Biochemist: A tryptophan on one of the target's helices lies against the antibody's light chain. The target is a DUF1871 domain-containing protein from Gemmatimonadaceae.

Its sequence: MSDDDAHLIAAVSEVLFARWDPIGAKAMDPAWPRDEYEGYAASVLALVRANASDDVVAELLARIEDHWMGLTPSPLAGRIEVAAQLRAVVRQSRERHG

The starting Fv: VH: QVQLVQSGAEVKKPGASVKVSCKASGYTFTYRLMHWVRQAPGQGLEYMGWINPYNDRTNYAQKFQGRVTMTRDTSISTVYMEVRRLRSDDTAVYYCATKRGRGSVWGQGTLVTVSS VL: DIVMTQSPSSLSASVGDRVTITCRASQNIFLYLHWYQHEPGKAPKLLIYAASSLGGGVTSRFSGSGSGTDFTLTISTLQPEDFATYYCLQDDEHPYTFGGGTKVDIK

Predicted starting complex, target first:
């Protein structure tokens, strides 16, 4: 994994924790490790790099919730908003390291 | 610190059932899937299925469907895995496991021996 | 079920060697392939997730590559603590399935 990929993984992981957080870790414990969702960041980053639409990224988020977390997927509108934030942070991080 | 502690070794006869417990600590129990994996002597790891302790959803590998039941008791942060109609080829070490960030946490394993 | 075929099933190596282990899936699993290390008497440990991402606290001597159906785990410079059995796991489809394992022994 390249240093550029490590930066992008960290940026994606932070958005997943800060903005998505489908298990509610932040509300349960303010000291919860912020890398909780880093295990999903690589697959999210792959889609964002391929210029996938917000709908496609939101579908991946729903699959993570249902397939890998065993949860009922969160509302689509919220997942679309998270997808847009993921695209923005990857663009910003690439411009800074770029 | 996230920790999974399993119940002790068991010896059973063919046709009996076994129920292995897995007690979780150091995290919010209901917010992570609990996976079960076994390893028969001289064999590789075999995935069995998962339970979501929050909503009681389960998913079992086809080989175990109908013979395995996973349940939980949220008041003591414990998952149970039961194998019914035991056969000698169910002899294995059984592990519970959960995902955490970029890693995994596993129980210490429970040896279940099925012999006549 | 998705069949995961690991190769080789065992190998002997010396400290300092570069070790390469492969895993082939019976269908496209994209990047949903993970590598575990299993030492006798211990619980399995995640090394690599999502084909190439390093697990938390895992030394950079371990690396993973591949996507689709063909995946590789590499240990760049084998150390005494690396003698173990290694497994790939796919979680693209239920049920999740492990490869058959690769035992790495001291030469």
């Amino acid at each position: 994994m390249s240093d550029d990929d490590a930066h992008l993984i960290a940026a994606v992981s932070e958005v997943l924790f800060a903005r998505w957080d489908p298990i509610g870790a932040k509300a349960m414990d303010p000291a919860w490790p912020r890398d909780e969702y880093e295990g999903y960041a690589a697959s999210v980053l792959a889609l964002v790099r391929a210029n996938a639409s917000d709908d496609v990224v939101a579908e991946l988020l729903a699959r993570i919730e249902d397939h890998w977390m065993g949860l009922t997927p969160s509302p689509l509108a919220g997942r679309i908003e998270v997808a847009a934030q993921l695209r923005a942070v990857v663009r910003q991080s690439r411009e800074r390291h770029g | 610190q996230v920790q999974l502690v399993q119940s002790g070794a068991e010896v059973k006869k063919p046709g009996a059932s076994v129920k292995v417990s897995c007690k979780a600590s150091g995290y919010t129990f209901t917010y992570r899937l609990m996976h079960w994996v076994r390893q028969a002597p001289g064999q590789g790891l075999e995935y069995m299925g998962w339970i979501n302790p929050y909503n009681d959803r389960t998913n079992y590998a086809q080989k175990f469907q109908g013979r395995v039941t996973m349940t939980r008791d949220t008041s003591i942060s414990t998952v149970y895995m039961e194998v019914r109609r035991l056969r000698s080829d169910d002899t294995a070490v059984y592990y519970c496991a959960t995902k955490r960030g970029r890693g995994s946490v596993w129980g210490q394993g429970t040896l279940v021996t099925v012999s006549s | 079920d998705i069949v995961m075929t690991q190769s080789p099933s065992s190998l002997s190596a010396s400290v300092g060697d570069r070790v390469t282990i492969t895993c082939r899936a019976s269908q496209n699993i994209f990047l949903y392939l993970h590598w575990y290390q299993h030492e006798p008497g211990k619980a399995p440990k995640l090394l690599i997730y999502a084909a190439s991402s390093l697990g938390g606290g895992v030394t950079s001597r371990f690396s993973g590559s591949g996507s689709g159906t063909d995946f590789t785990l590499t240990i760049s410079t084998l150390q005494p603590e690396d003698f173990a059995t290694y497994y790939c796991l796919q979680d693209d489809e239920h049920p999740y399935t492990f490869g058959g394992g690769t035992k790495v022994d001291i030469k």

How should I read the comparisons?

Structural biologist: Every structure is modelled, and every binding outcome is a prediction from it, not a measurement. H: and L: mark the heavy and light chains, each numbered sequentially; target residues have no prefix.

Biochemist: Does L:L31I, in CDR-L1, improve binding, or is it a liability?

Structural biologist: Neither; it's predicted to be neutral. Both isomers rest against S43, and the working design keeps leucine.

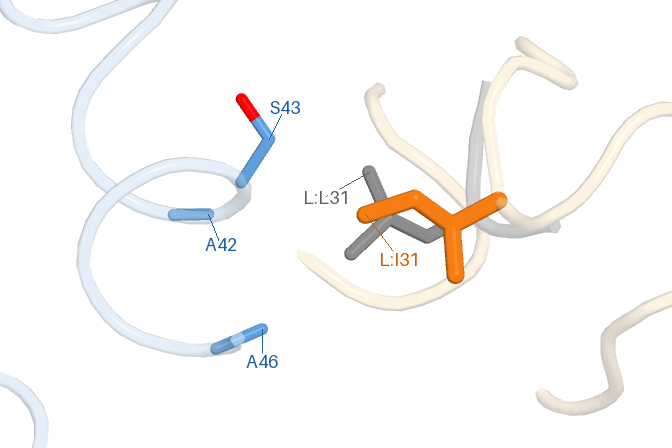
L:L31I beside A42, S43 and A46, with the old side chain gray, the new one orange and target residues blue. Throughout, dashed lines are the polar contacts of just the one model drawn; some don't hold up in repeat predictions, and the text doesn't count them.

Biochemist: Does H:R102K retain, exceed or fall short of the working design's binding?

Structural biologist: It retains it in the model. Lysine reproduces this CDR-H3 arginine's packing and salt bridge with E38, so either positive side chain seems to serve. Arginine stays.

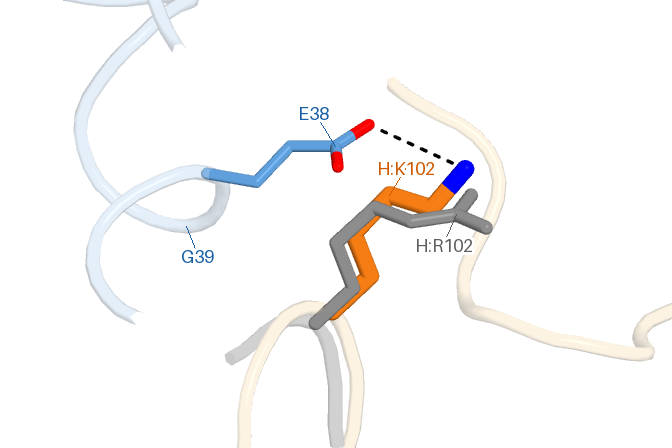
H:R102K with target residues E38 and G39.

Biochemist: Is binding preserved with H:R32Y?

Structural biologist: No, predicted binding drops sharply. The CDR-H1 arginine forms a salt bridge with E36, which neutral tyrosine cannot do. That may be the cause, but this candidate can't be placed reliably on the target, so its contacts are unknown.

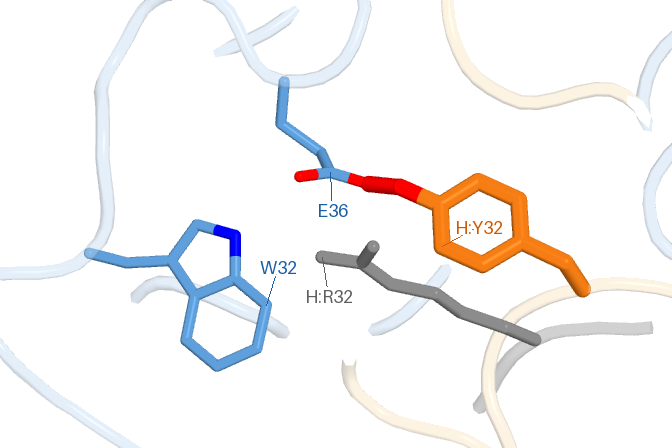
H:R32Y near the target's W32 and E36.

Biochemist: Does H:N52Q, in CDR-H2, help or hurt?

Structural biologist: It greatly improves predicted binding and enters the working design. Asparagine hydrogen-bonds to the G70 backbone; glutamine bonds to the M69 backbone and leans against L71, while H:R57 gains packing with G70. The extra methylene probably gives a better fit to this loop.

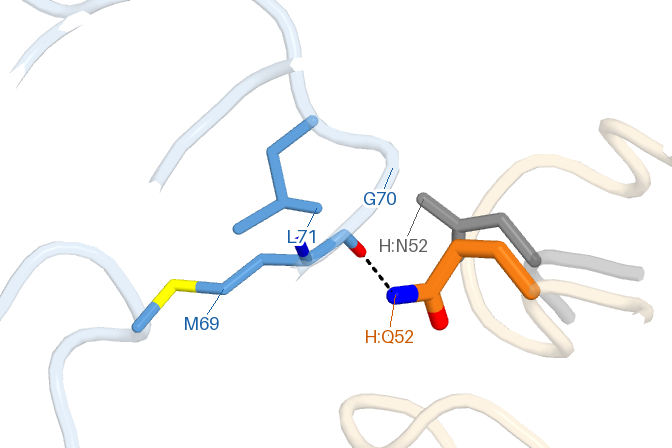
H:N52Q alongside target residues M69, G70 and L71.

Biochemist: How does H:R57Y measure up to that new working design?

Structural biologist: It's predicted to fall far short. This CDR-H2 arginine pairs with the charge of D66, lies against G70 and hydrogen-bonds to its backbone. No trustworthy arrangement emerges with tyrosine, so blaming the lost charge is an inference.

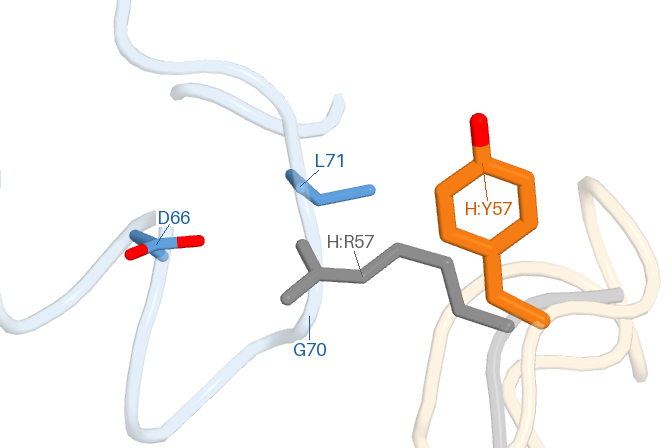
H:R57Y laid onto the earlier design's pose, with D66, G70 and L71.

Biochemist: Does binding survive H:N55M, in the same loop?

Structural biologist: It survives and improves in the model, so methionine is carried forward. A hydrogen bond to the G70 backbone gives way to nonpolar contact with L71. That apparently outweighs the packing lost between H:W50 and G70, and between H:Q52 and L71.

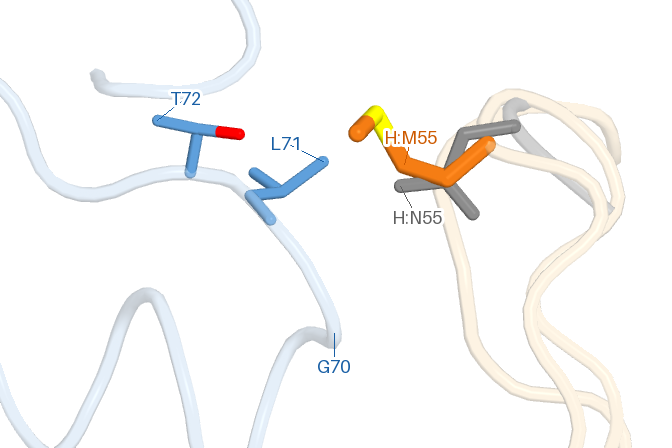
H:N55M beside the target's G70, L71 and T72.

Biochemist: Is L:D91G an improvement or a liability?

Structural biologist: A severe predicted liability. This CDR-L3 aspartate hydrogen-bonds through its backbone to H67 and W68, while its side chain bonds to W68 and nestles against it. Glycine keeps only the backbone link to W68, and may also loosen the loop.

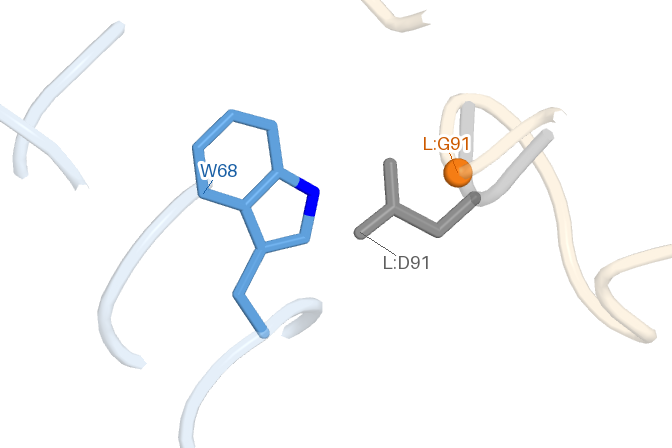
L:D91G next to target residue W68.

Biochemist: Does going back with H:Q52N match, beat or trail the working design?

Structural biologist: It trails in predicted binding. Asparagine hydrogen-bonds to the M69 and G70 backbones but lacks glutamine's current packing against G70. Even with new contacts from H:W50 and H:R57, added hydrogen bonding doesn't seem to replace the longer side chain's fit.

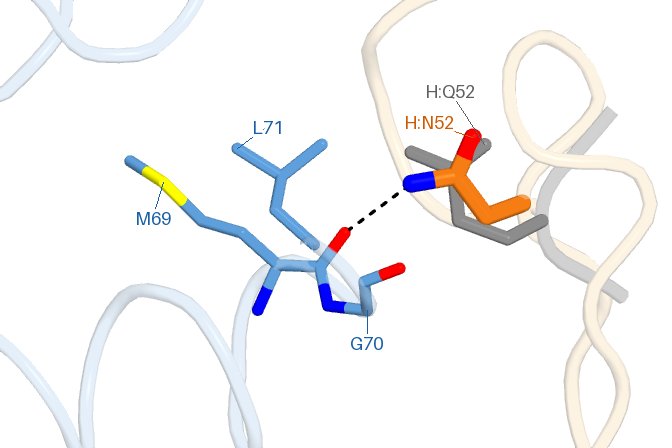
H:Q52N with M69, G70 and L71 of the target.

Biochemist: Is binding preserved with H:G101S, in CDR-H3?

Structural biologist: Yes, it's computed to be essentially unchanged. Glycine makes backbone-to-backbone hydrogen bonds with E36 and G39; serine instead touches D35 and bonds to its backbone and side chain. The trade looks even, and glycine stays.

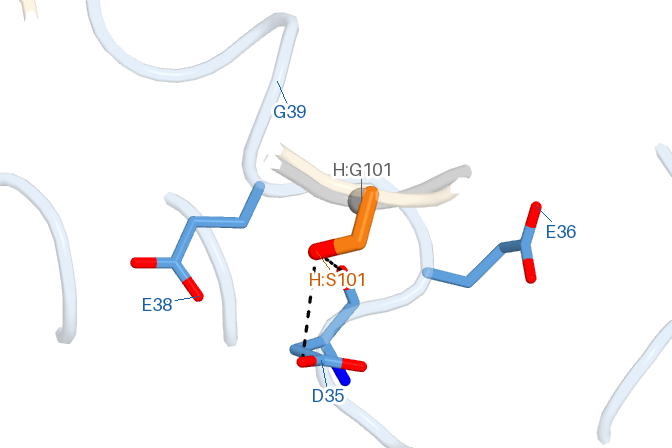
H:G101S among target residues D35, E36, E38 and G39.

Biochemist: Does H:Q52L strengthen binding or weaken it?

Structural biologist: It's expected to weaken it. Leucine still meets G70 but has no amide to bond with the M69 backbone. Taken with asparagine, this suggests the position needs both reach and a polar tip.

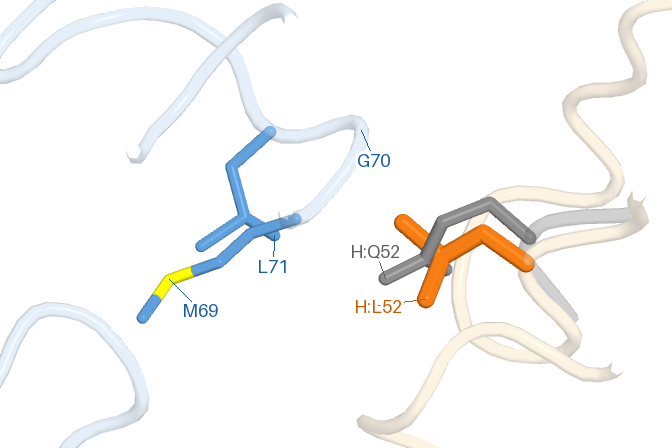
H:Q52L near the target's M69, G70 and L71.

Biochemist: Does H:R100F retain, exceed or fall short of current binding?

Structural biologist: It falls short in the prediction. The salt bridge from CDR-H3 to D35 disappears, and phenylalanine finds no lasting contact. A nonpolar ring presumably offers little to this acidic stretch.

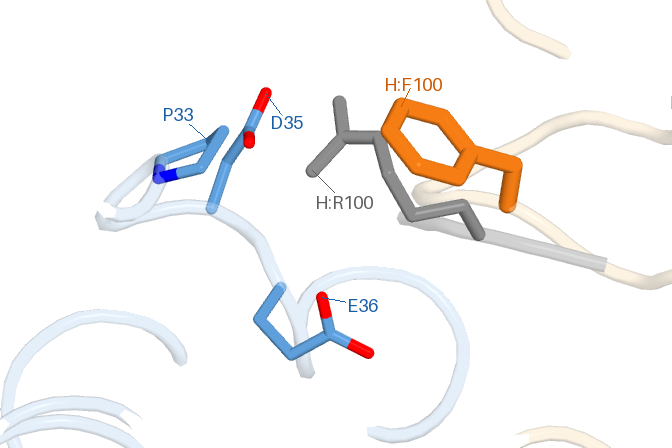
H:R100F beside target residues P33, D35 and E36.

Biochemist: Does binding hold up with L:Y32M?

Structural biologist: No, modelled binding is reduced. The CDR-L1 tyrosine spans S43 and W68, whereas methionine reaches only W68, and neighbouring L:L31 loses S43 too. The broad, rigid ring may help seat this loop.

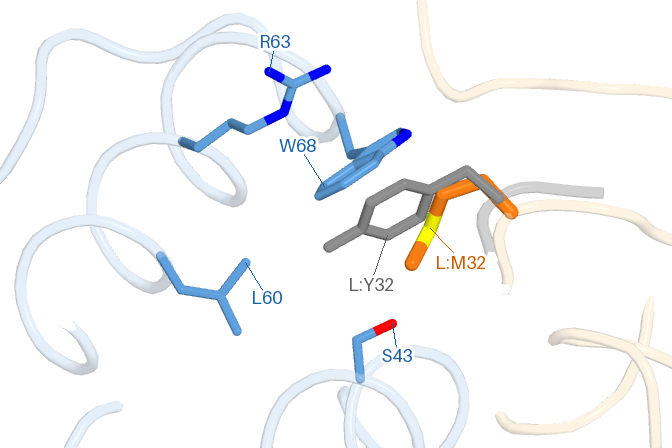
L:Y32M with the target's S43, L60, R63 and W68.

Biochemist: Next door, is L:L31Y a gain or a liability?

Structural biologist: A liability, by prediction. Tyrosine contacts S43 just as leucine and isoleucine do, so the contacts don't explain the decline.

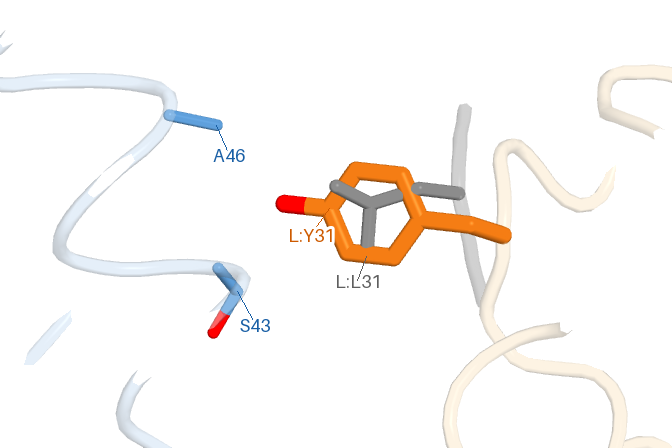
L:L31Y alongside target residues S43 and A46.

Biochemist: Where does H:L33V stand against the working design?

Structural biologist: About level in predicted binding. Leucine in CDR-H1 touches W68 and M69; the shorter valine keeps M69, while H:W50 picks up G70, perhaps compensating. Leucine remains.

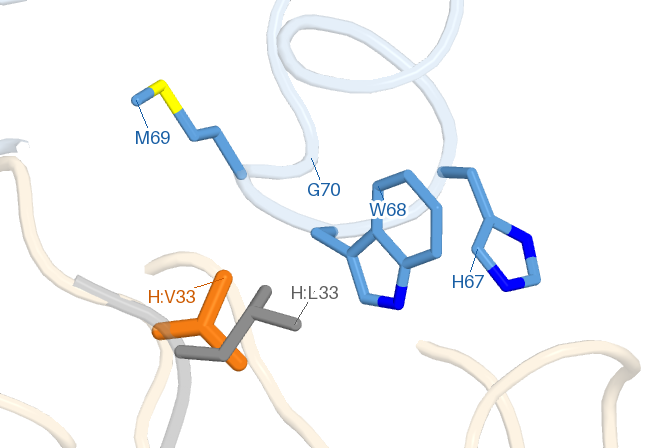
H:L33V near H67, W68, M69 and G70 of the target.

Biochemist: Is binding maintained with H:Y54R, in CDR-H2?

Structural biologist: Yes, essentially maintained in the model. Tyrosine only grazes L71, and arginine hydrogen-bonds to the I23 backbone. The new bond brings no evident advantage, so the replacement isn't kept.

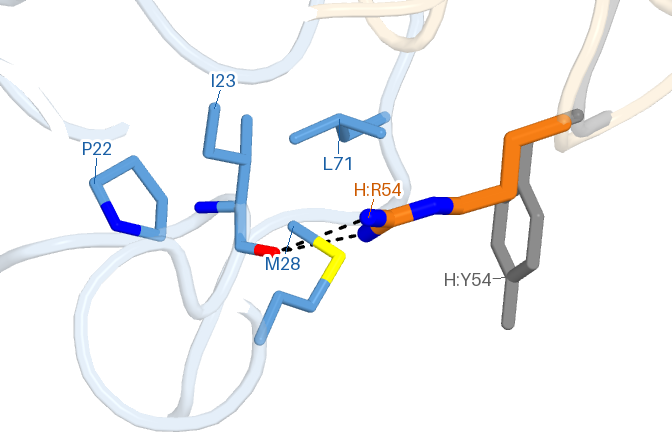
H:Y54R with target residues P22, I23, M28 and L71.

Biochemist: Does L:S53Y, in CDR-L2, improve binding or impair it?

Structural biologist: It improves predicted binding and joins the working design. Serine scarcely reaches M1 and A42, while tyrosine settles against M1, I9 and A42. The larger ring plausibly covers a nonpolar patch that serine leaves open.

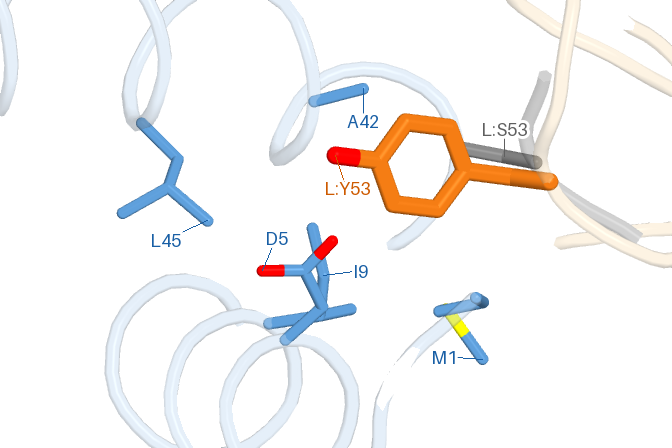
L:S53Y among the target's M1, D5, I9, A42 and L45.

Biochemist: Does L:Y96S retain that binding, exceed it or fall short?

Structural biologist: It's predicted to retain it. This CDR-L3 tyrosine merely brushes H67 and W68, and serine makes no persistent contact, so there seems little to lose. Tyrosine stays.

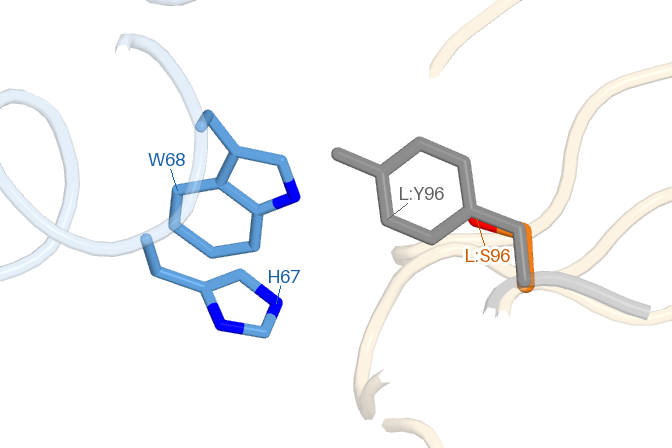
L:Y96S beside target residues H67 and W68.

Biochemist: Which candidate ranks best overall?

Structural biologist: The one carrying H:N52Q + H:N55M + L:S53Y. It's predicted to bind far better than the start, and its interface is modelled with confidence.

Its sequence: VH: QVQLVQSGAEVKKPGASVKVSCKASGYTFTYRLMHWVRQAPGQGLEYMGWIQPYMDRTNYAQKFQGRVTMTRDTSISTVYMEVRRLRSDDTAVYYCATKRGRGSVWGQGTLVTVSS VL: DIVMTQSPSSLSASVGDRVTITCRASQNIFLYLHWYQHEPGKAPKLLIYAASYLGGGVTSRFSGSGSGTDFTLTISTLQPEDFATYYCLQDDEHPYTFGGGTKVDIK

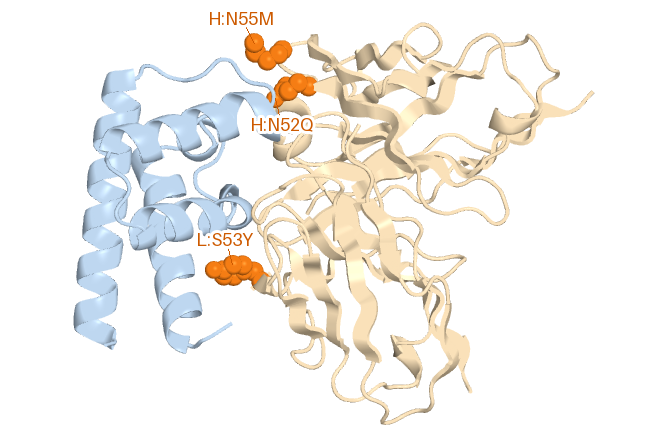
The whole final complex, with the target pale blue, the binder pale orange and side chains that differ from the start as orange spheres.

Biochemist: So what does this target want from a binder?

Structural biologist: The predictions favor positive charges facing its acidic residues: arginine at H:32 for E36, H:57 for D66 and H:100 for D35, and arginine or lysine at H:102 for E38. Around W68, they favor the hydrogen-bonding side chain of L:D91 and the ring of L:Y32. The stretch from M69 to L71 suits glutamine's long amide at H:52 and nonpolar methionine at H:55, while the patch of M1, I9 and A42 suits tyrosine at L:53.

There is some latitude at H:33, H:54, H:101 and L:96, though each has only one replacement to judge by. The predictions argue against trading the salt-bridging arginines at H:32, H:57 or H:100 for aromatics, stripping away the L:91 side chain or the L:32 ring, and shortening H:52 or removing its amide. At L:31, they favor leucine or isoleucine over the bulkier tyrosine.